# Changes to a nanobody against a DUF971 domain-containing protein

The target was a DUF971 domain-containing protein from the Bacteroidota/Chlorobiota group.

Target sequence: MHPLNFEQPSPELLAIRWQDETTSTISTTLLRQHCPCTNCRSNAHLIPTNGRSLLTQSMTTIRELVLIGSRQLQIIWEDGHQWGLYSWEMLRTLADQKLPGPEPNPPRRGG

Starting nanobody, numbered sequentially rather than by an antibody scheme: QVQLQESGGGLVQPGGSLRLSCAASGTRLRYSNMGWYRQAPGKERELVASITIFDDTKYAESVEGRFTISRDNVKNTLYLQMNSLKPEDTAMYYCRDEAYGSWGQGTQVTVSS

Here is the predicted structure of the unmutated complex.
């Protein structure tokens, strides 16, 4: 399963169009909270316990996306953190999770 | 909204060269699979060349070795360099955003002596 497109519909969201014509939408907060690098996995305090995040805006703002071969996405964050390599499977798994905090279903998109 | 505008077509003699451009807005070509297609009168639209977000390229057998797809991510523009043109290459050429199926308006290429 390979991505066809990456885009940000807003600064807080990453959208991925897949080969099977589905689209995954993932919050940048969730991406940072589940960064797969060793330091981020060790820092459980970055995962909110009450729906509020200890993450600053610069920690959850994407500076750049880098494609590593055909298998992984590197995210470079505005705070300079860049060691997380996200597999396609991981990105699809994160997309199946709800947005942080209690929210109603997302609004439907046109079309 | 993805918008695609082709340019660079024209009349050229056999053996000549042209470079087609496709200016894109509403998407970043760095992060989208793209393709060039062509349609000659009375024929079906056919894939000419494609490029993925991983820079993997594919070409129709009839153009391989003569045509090159590329992109300039700063200008957000897709290119098709066409060398050793033949009368059989005469067609309307279209760029396409392969992720969402958006098409440009096309640019005419005519190869005639």
């Amino acid at each position: 399963m390979h991505p066809l497109n990456f885009e940000q519909p807003s600064p807080e969201l990453l959208a991925i169009r897949w080969q099977d014509e589905t689209t995954s939408t993932i919050s940048t907060t969730l991406l940072r909270q589940h960064c797969p690098c060793t330091n981020c996995r060790s820092n459980a305090h970055l995962i909110p316990t009450n729906g509020r995040s200890l993450l600053t805006q610069s920690m959850t703002t994407i500076r750049e996306l880098v494609l590593i071969g055909s298998r992984q996405l590197q995210i470079i964050w505005e705070d300079g953190h860049q060691w997380g390599l996200y597999s396609w499977e991981m990105l699809r798994t994160l997309a199946d999770q709800k947005l942080p905090g209690p929210e109603p279903n997302p609004p439907r998109r046109g079309g | 909204q993805v918008q695609l505008q082709e340019s660079g077509g024209g009349l050229v003699q056999p053996g000549g060269s042209l470079r087609l451009s496709c200016a894109a807005s509403g998407t970043r070509l760095r992060y989208s699979n793209m393709g060039w297609y062509r349609q000659a009168p009375g024929k079906e639209r056919e894939l000419v060349a494609s490029i993925t977000i991983f820079d993997d390229t594919k070409y129709a057998e009839s153009v391989e070795g003569r045509f090159t797809i590329s992109r300039d991510n700063v200008k957000n523009t897709l290119y098709l360099q066409m060398n050793s043109l033949k009368p059989e290459d005469t067609a309307m050429y279209y760029c396409r955003d392969e992720a969402y199926g958006s098409w440009g308006q096309g640019t005419q290429v005519t190869v005639s002596s």

Nothing was measured at the bench; all structures and effects on binding were predicted by a model.

1. With the change Y31E, the binder was predicted to hold the target far less strongly than the starting design did. In the binder's CDR1, Y31 had rested against target F6 and L65, hydrogen-bonded to the L65 backbone, and used its own backbone to bond with N5 and F6. The variant could not be placed reliably, which suggested that a charged side chain suited this nonpolar patch poorly. The starting sequence remained the working design.

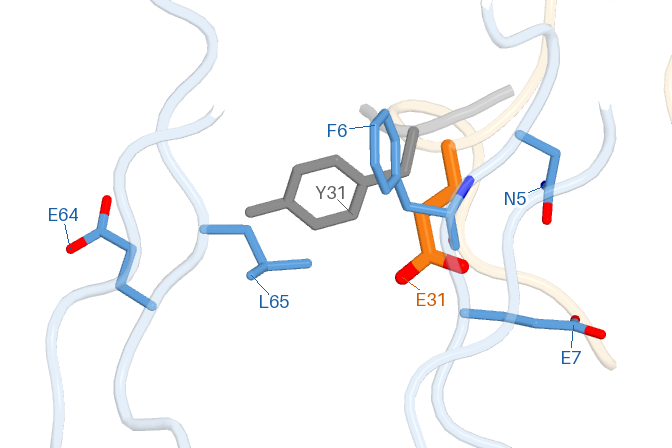
Y31E laid onto the earlier pose near target N5, F6 and L65, with the old side chain gray, the new one orange and target residues blue. Dashes in these pictures mark polar contacts in a single prediction; the description keeps to bonds found in a majority of the models.

2. In the prediction, the Y31F variant performed worse than the working design. Phenylalanine kept the backbone bonds and lay against target F6, L65 and L67, but the hydrogen bond to L65 disappeared, and binder I53 lost touch with target L4. An aromatic ring here seemed to benefit from a hydroxyl to anchor it.

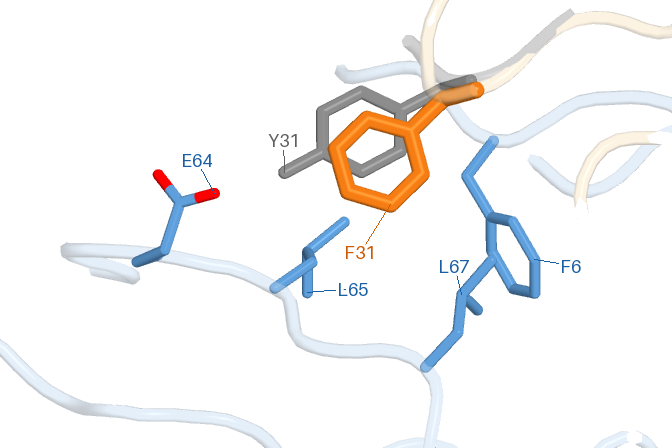
Y31F beside target F6, E64, L65 and L67.

3. For Y31K with A99T, the model expected binding to fall steeply. A99, in the binder's CDR3, had fitted against target L4, N5 and R17, its backbone hydrogen-bonded to R17. No dependable complex emerged. Either the charge of lysine or the branching of threonine could have interfered, and their effects could not be separated.

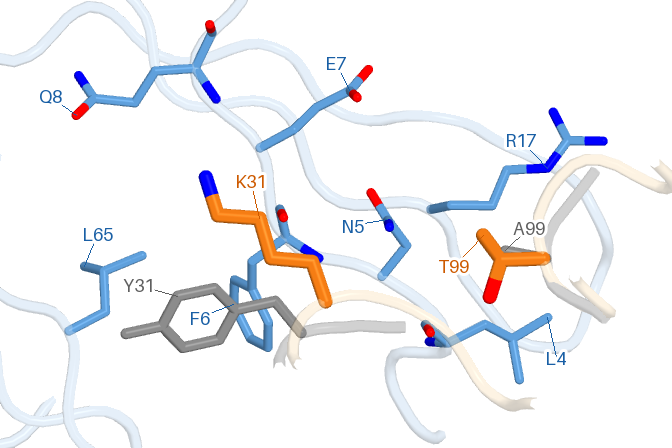
Y31K and A99T laid onto the earlier pose near target L4, N5, F6, R17 and L65.

4. The computed verdict on Y31F with F54Y was strongly detrimental. F54, in the binder's CDR2, had occupied a largely nonpolar site formed by target P3, L67, S70 and W88. The pair removed a hydroxyl from one ring and added one to another, leaving the binding mode uncertain. Since Y31F alone had cost less, F54Y probably added to the damage.

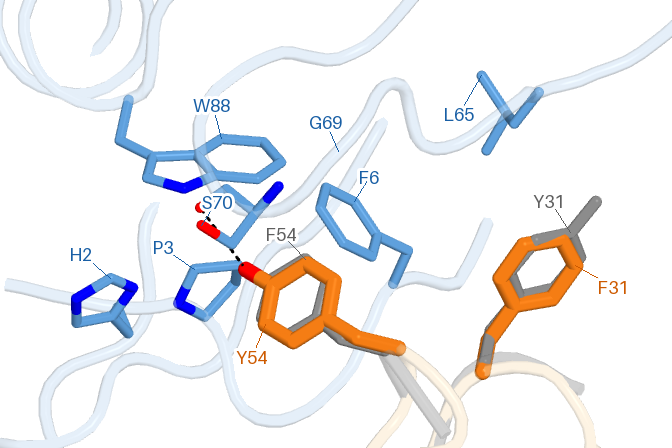
F54Y and Y31F beside target P3, F6, L65, S70 and W88.

5. Built into the working design, F54Y and E98Y were predicted to loosen binding greatly. E98, in the binder's CDR3, had only grazed target L4, whereas F54 had been well seated. With no trustworthy placement of the variant, the contacts could not show whether the hydroxyl at 54 or the large ring at 98 mattered more.

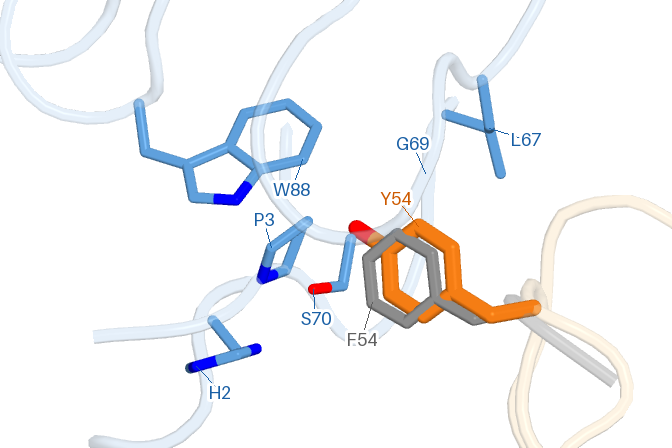
F54Y laid onto the earlier pose near target P3, L67, S70 and W88.

6. In short, Y31F with N33Y gave much worse predicted binding. N33, in the binder's CDR1, had packed against target L4 and paired with it backbone to backbone. The variant found no convincing position. The loss exceeded that of Y31F alone, so a bulky ring at 33 may have been hard to accommodate where the chains ran close together.

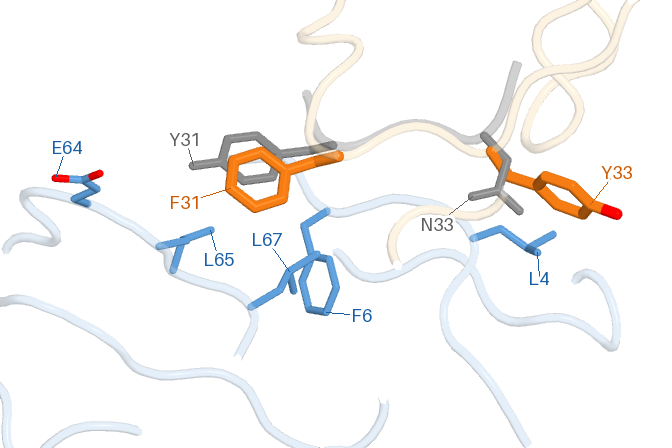
Y31F and N33Y beside target L4, F6, L65 and L67.

7. Given F54Y alone, the binder was expected to bind less strongly. Tyrosine kept contact with target L67, S70 and W88, reached G69 and hydrogen-bonded to the S70 backbone. However, it left P3, and binder I53 again parted from target L4. The new polar bond apparently did not repay the lost nonpolar packing.

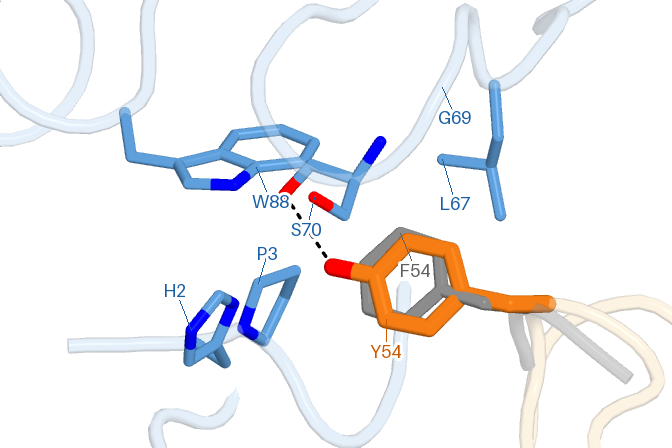
F54Y beside target P3, L67, G69, S70 and W88.

8. The variant carrying Y31S and S32T performed far worse in the model than the working design. Binder S32, in CDR1, had hydrogen-bonded to target N5. No reliable arrangement was found. Serine at 31 was plausibly too small to cover target F6 and L65, although the added methyl group at 32 could also have contributed.

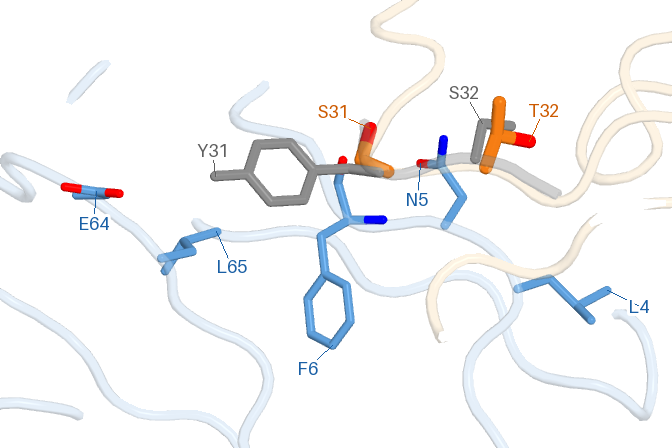
Y31S and S32T laid onto the earlier pose near target N5, F6 and L65.

9. For E98N with Y100L, both in CDR3, the model expected binding to rise. Binder N98 made no lasting target contact, where glutamate had brushed L4. Binder Y100 had lain against target N5 and R17, and leucine retained only N5. These contacts did not explain the gain, and neither change could be credited alone. Both entered the working design.

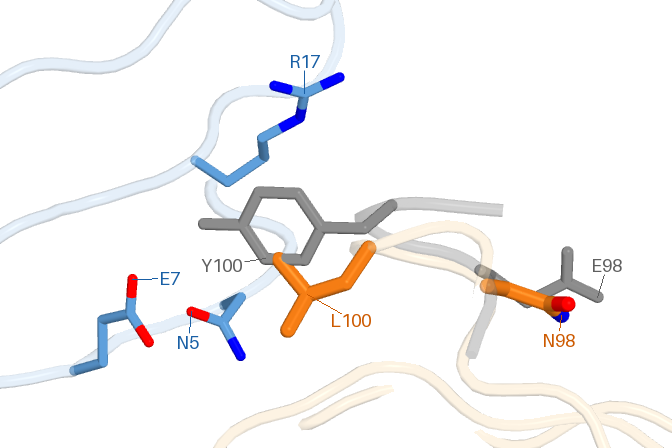
Y100L and E98N beside target N5, E7 and R17.

10. The model judged Y31N severely detrimental. Asparagine could form hydrogen bonds, but it lacked the reach and nonpolar surface that tyrosine had presented to target F6 and L65. The complex became ill defined, as it had with glutamate, suggesting that this position needed hydrophobic bulk.

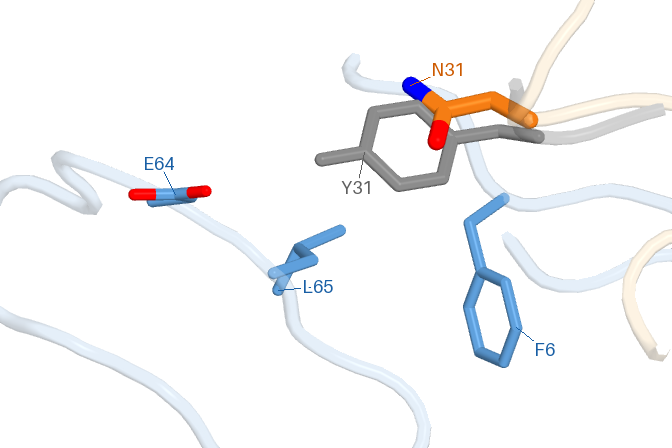
Y31N beside target F6, E64 and L65.

11. Introduced together, R30I and Y31H sharply weakened predicted binding. Binder R30, in CDR1, had formed a salt bridge with target E64, which isoleucine could not make. Histidine offered target F6 and L65 a smaller, more polar ring than tyrosine. The variant had no settled placement, and either change might have been responsible.

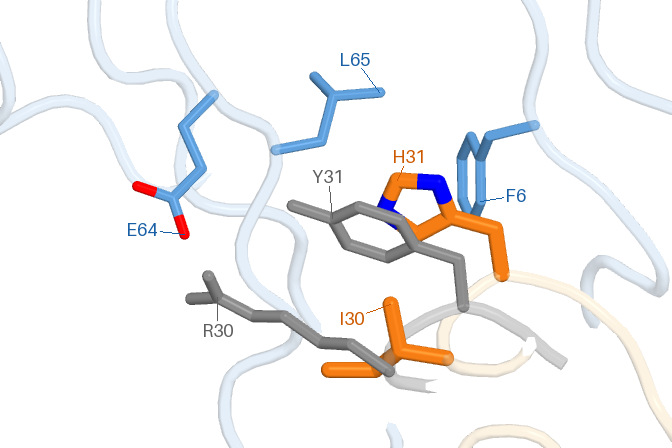
Y31H and R30I beside target F6, E64 and L65.

12. The forecast for N33D with F54D was much worse binding. Binder N33 had adjoined target L4, and F54 had covered P3, L67, S70 and W88. The model could not position the variant with confidence. Carboxylates are costly to withdraw from water, and these mostly nonpolar surroundings probably offered little in return, though neither change was tested alone.

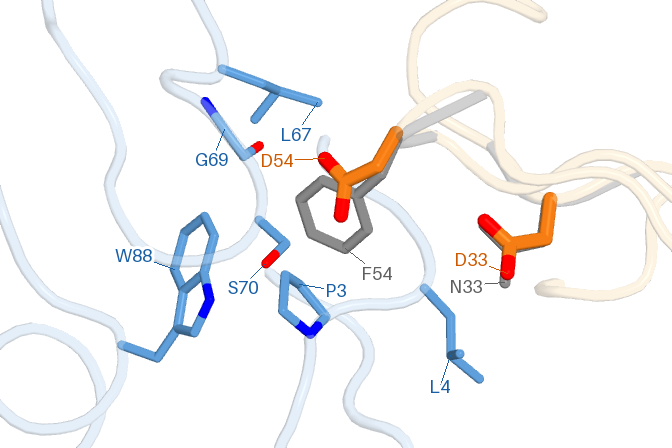
F54D and N33D laid onto the earlier pose near target P3, L4, L67 and W88.

13. With T27N and Y31L in CDR1, the binder was predicted to bind more strongly. Binder T27 had skimmed target N5, and N27 had no steady partner. L31 kept its packing and backbone pairing with target F6 but gave up N5 and L65. Elsewhere, binder R28 gained contact with target Q8 and S10, and binder L29 with target I62, while binder A99 lost its bond to target R17. Leucine may have preserved enough nonpolar surface while the loop resettled, but the changes were not separated. Both were carried forward.

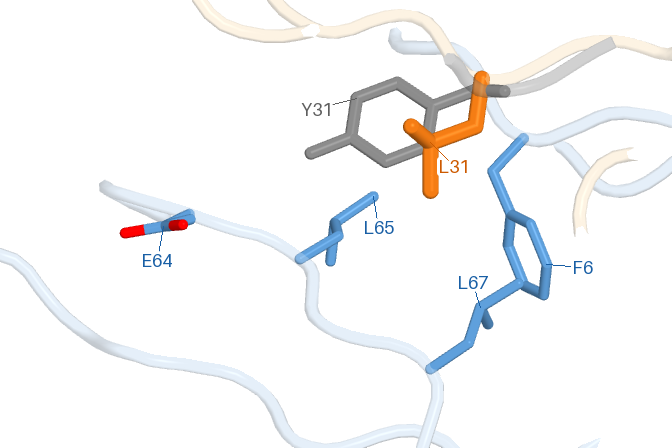
Y31L beside target F6, E64, L65 and L67.

14. The variant with L31T and S32E was computed to perform far worse than the working design. Binder L31 had engaged target F6, while S32 had packed against and hydrogen-bonded to target N5. No credible complex was obtained. Reduced nonpolar surface at 31, or a longer, charged side chain at 32, might have upset this closely fitted stretch.

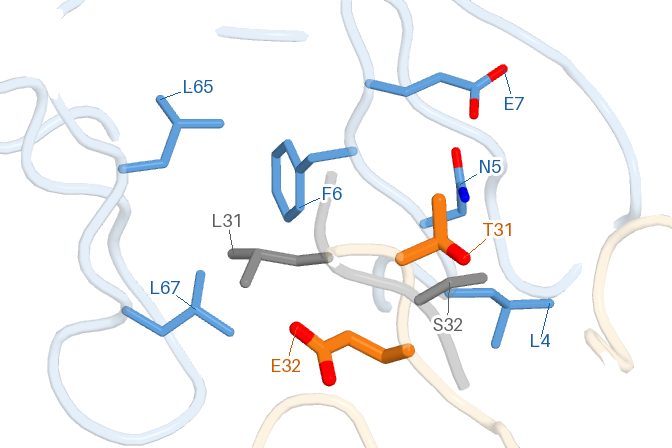
L31T and S32E laid onto the earlier pose near target N5, F6, E7 and L67.

15. For I53L, in CDR2, the model expected a large fall in binding. Leucine touched the same target residues as isoleucine: P3, L4, F6 and L67. Nearby, binder L31 gained a backbone bond to target N5 but stopped packing against F6. These modest differences did not readily account for so large a loss, although the position of the side chain's branch may have mattered to the fit.

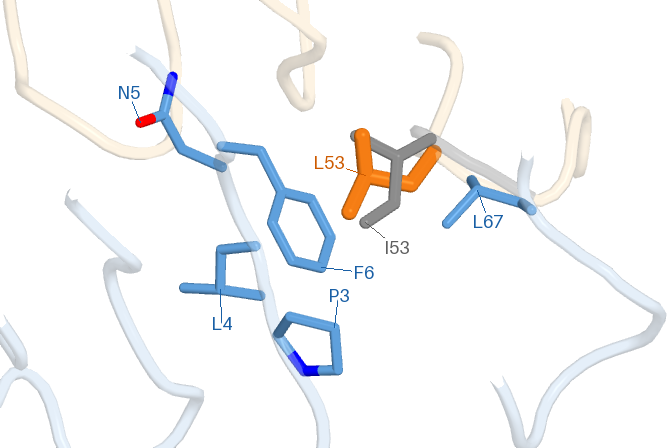
I53L beside target P3, L4, F6 and L67.

16. The predicted effect of L100W was beneficial. Binder L100 had by then only skirted target N5 and E7, whereas tryptophan lay against R17 and T23. Binder A99 recovered its packing and backbone bond with target R17, and binder L31 reached target L67. In exchange, binder R28 and L29 lost contact with target S10 and R63, respectively, and binder R30 lost a salt bridge to target E7. The broad indole ring, a common partner for arginine, probably seated CDR3 better. W100 joined the working design.

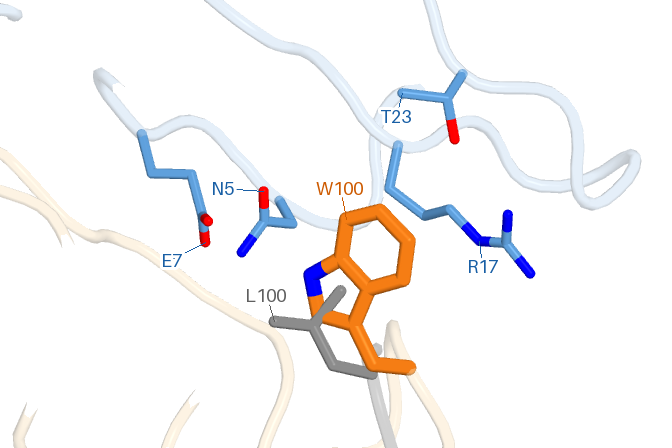
L100W beside target N5, E7, R17 and T23.

17. Placed in the working design, L31Y and N33H greatly loosened modelled binding. Tyrosine at binder position 31 regained its hydrogen bonds to target N5 and L65, and packed against L65 instead of L67. Binder H33 kept the same contacts with target L4 as asparagine. The contacts left the loss unexplained: the ring at 33 may have been unwelcome, or tyrosine may no longer have suited the altered loop.

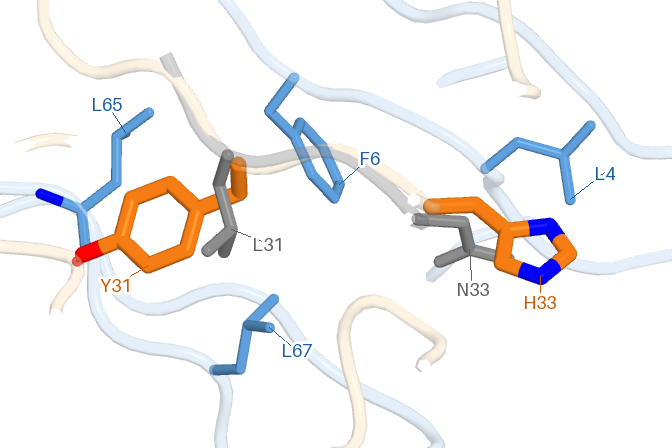
L31Y and N33H beside target L4, F6, L65 and L67.

18. Put briefly, N27V with W100L meant worse expected binding. In the working design, binder N27 had come to hydrogen-bond with target E7 and rest against E7, Q8 and P9; valine merely brushed N5. Leucine at 100 traded target R17 and T23 for N5. Binder L29 lost target Q8 and I62, and binder R30 lost target E7, although binder L31 gained a backbone bond to N5. Undoing L100W probably contributed, while the share due to valine was unknown. Neither change was kept.

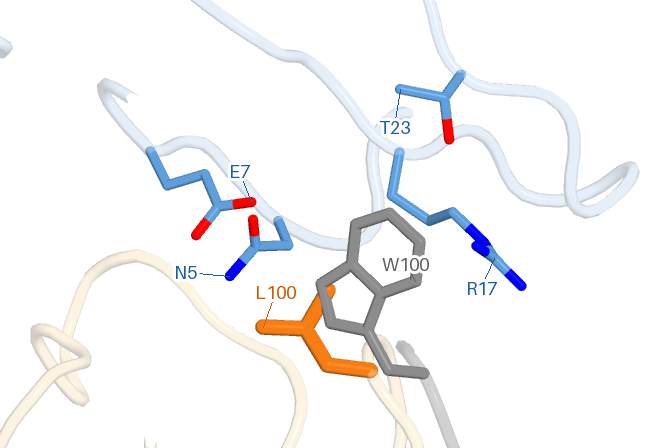
W100L beside target N5, E7, R17 and T23.

The best design was variant 16, which carried T27N, Y31L, E98N and Y100W relative to the start. It was predicted to bind far better than the starting design, and its interface was modelled with confidence.

Final sequence: QVQLQESGGGLVQPGGSLRLSCAASGNRLRLSNMGWYRQAPGKERELVASITIFDDTKYAESVEGRFTISRDNVKNTLYLQMNSLKPEDTAMYYCRDNAWGSWGQGTQVTVSS

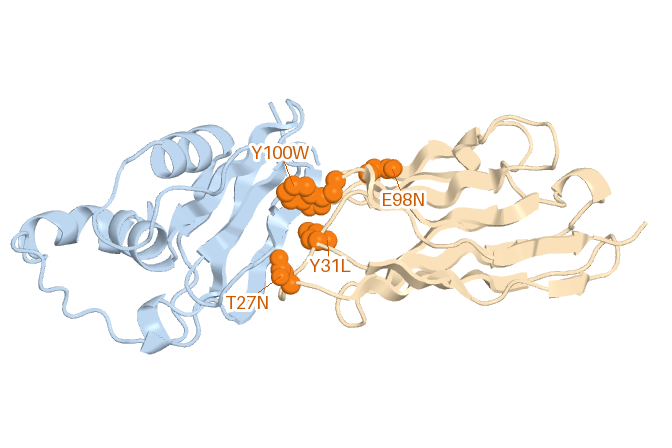
The whole final complex, with the target pale blue, the binder pale orange and the side chains that differ from the start as orange spheres.

The predictions favored a binder whose CDR1 ran along the target's N-terminal strand and the loop after it, with the backbones of binder R28, L31 and N33 paired to target Q8, F6 and L4. Binder position 31 needed nonpolar bulk, supplied by tyrosine at first and by leucine, alongside N27, in the best design. Small polar residues remained at 32 and 33. In CDR2, the predictions preferred isoleucine at 53 and phenylalanine at 54 against the hydrophobic surface of target P3, L4, F6, L67 and W88. In CDR3, they favored tryptophan over leucine at 100, lying against target R17 and T23, with the small A99 bonded to R17 through its backbone.

The predictions argued against charged or small polar residues at binder position 31, and against even the conservative changes I53L and F54Y. Rings at 33, larger residues at 32 and aspartate at 33 or 54 also looked unfavorable, though these were seen only in paired changes. On this target, an added hydrogen bond was no assurance of better predicted binding when nonpolar packing was disturbed.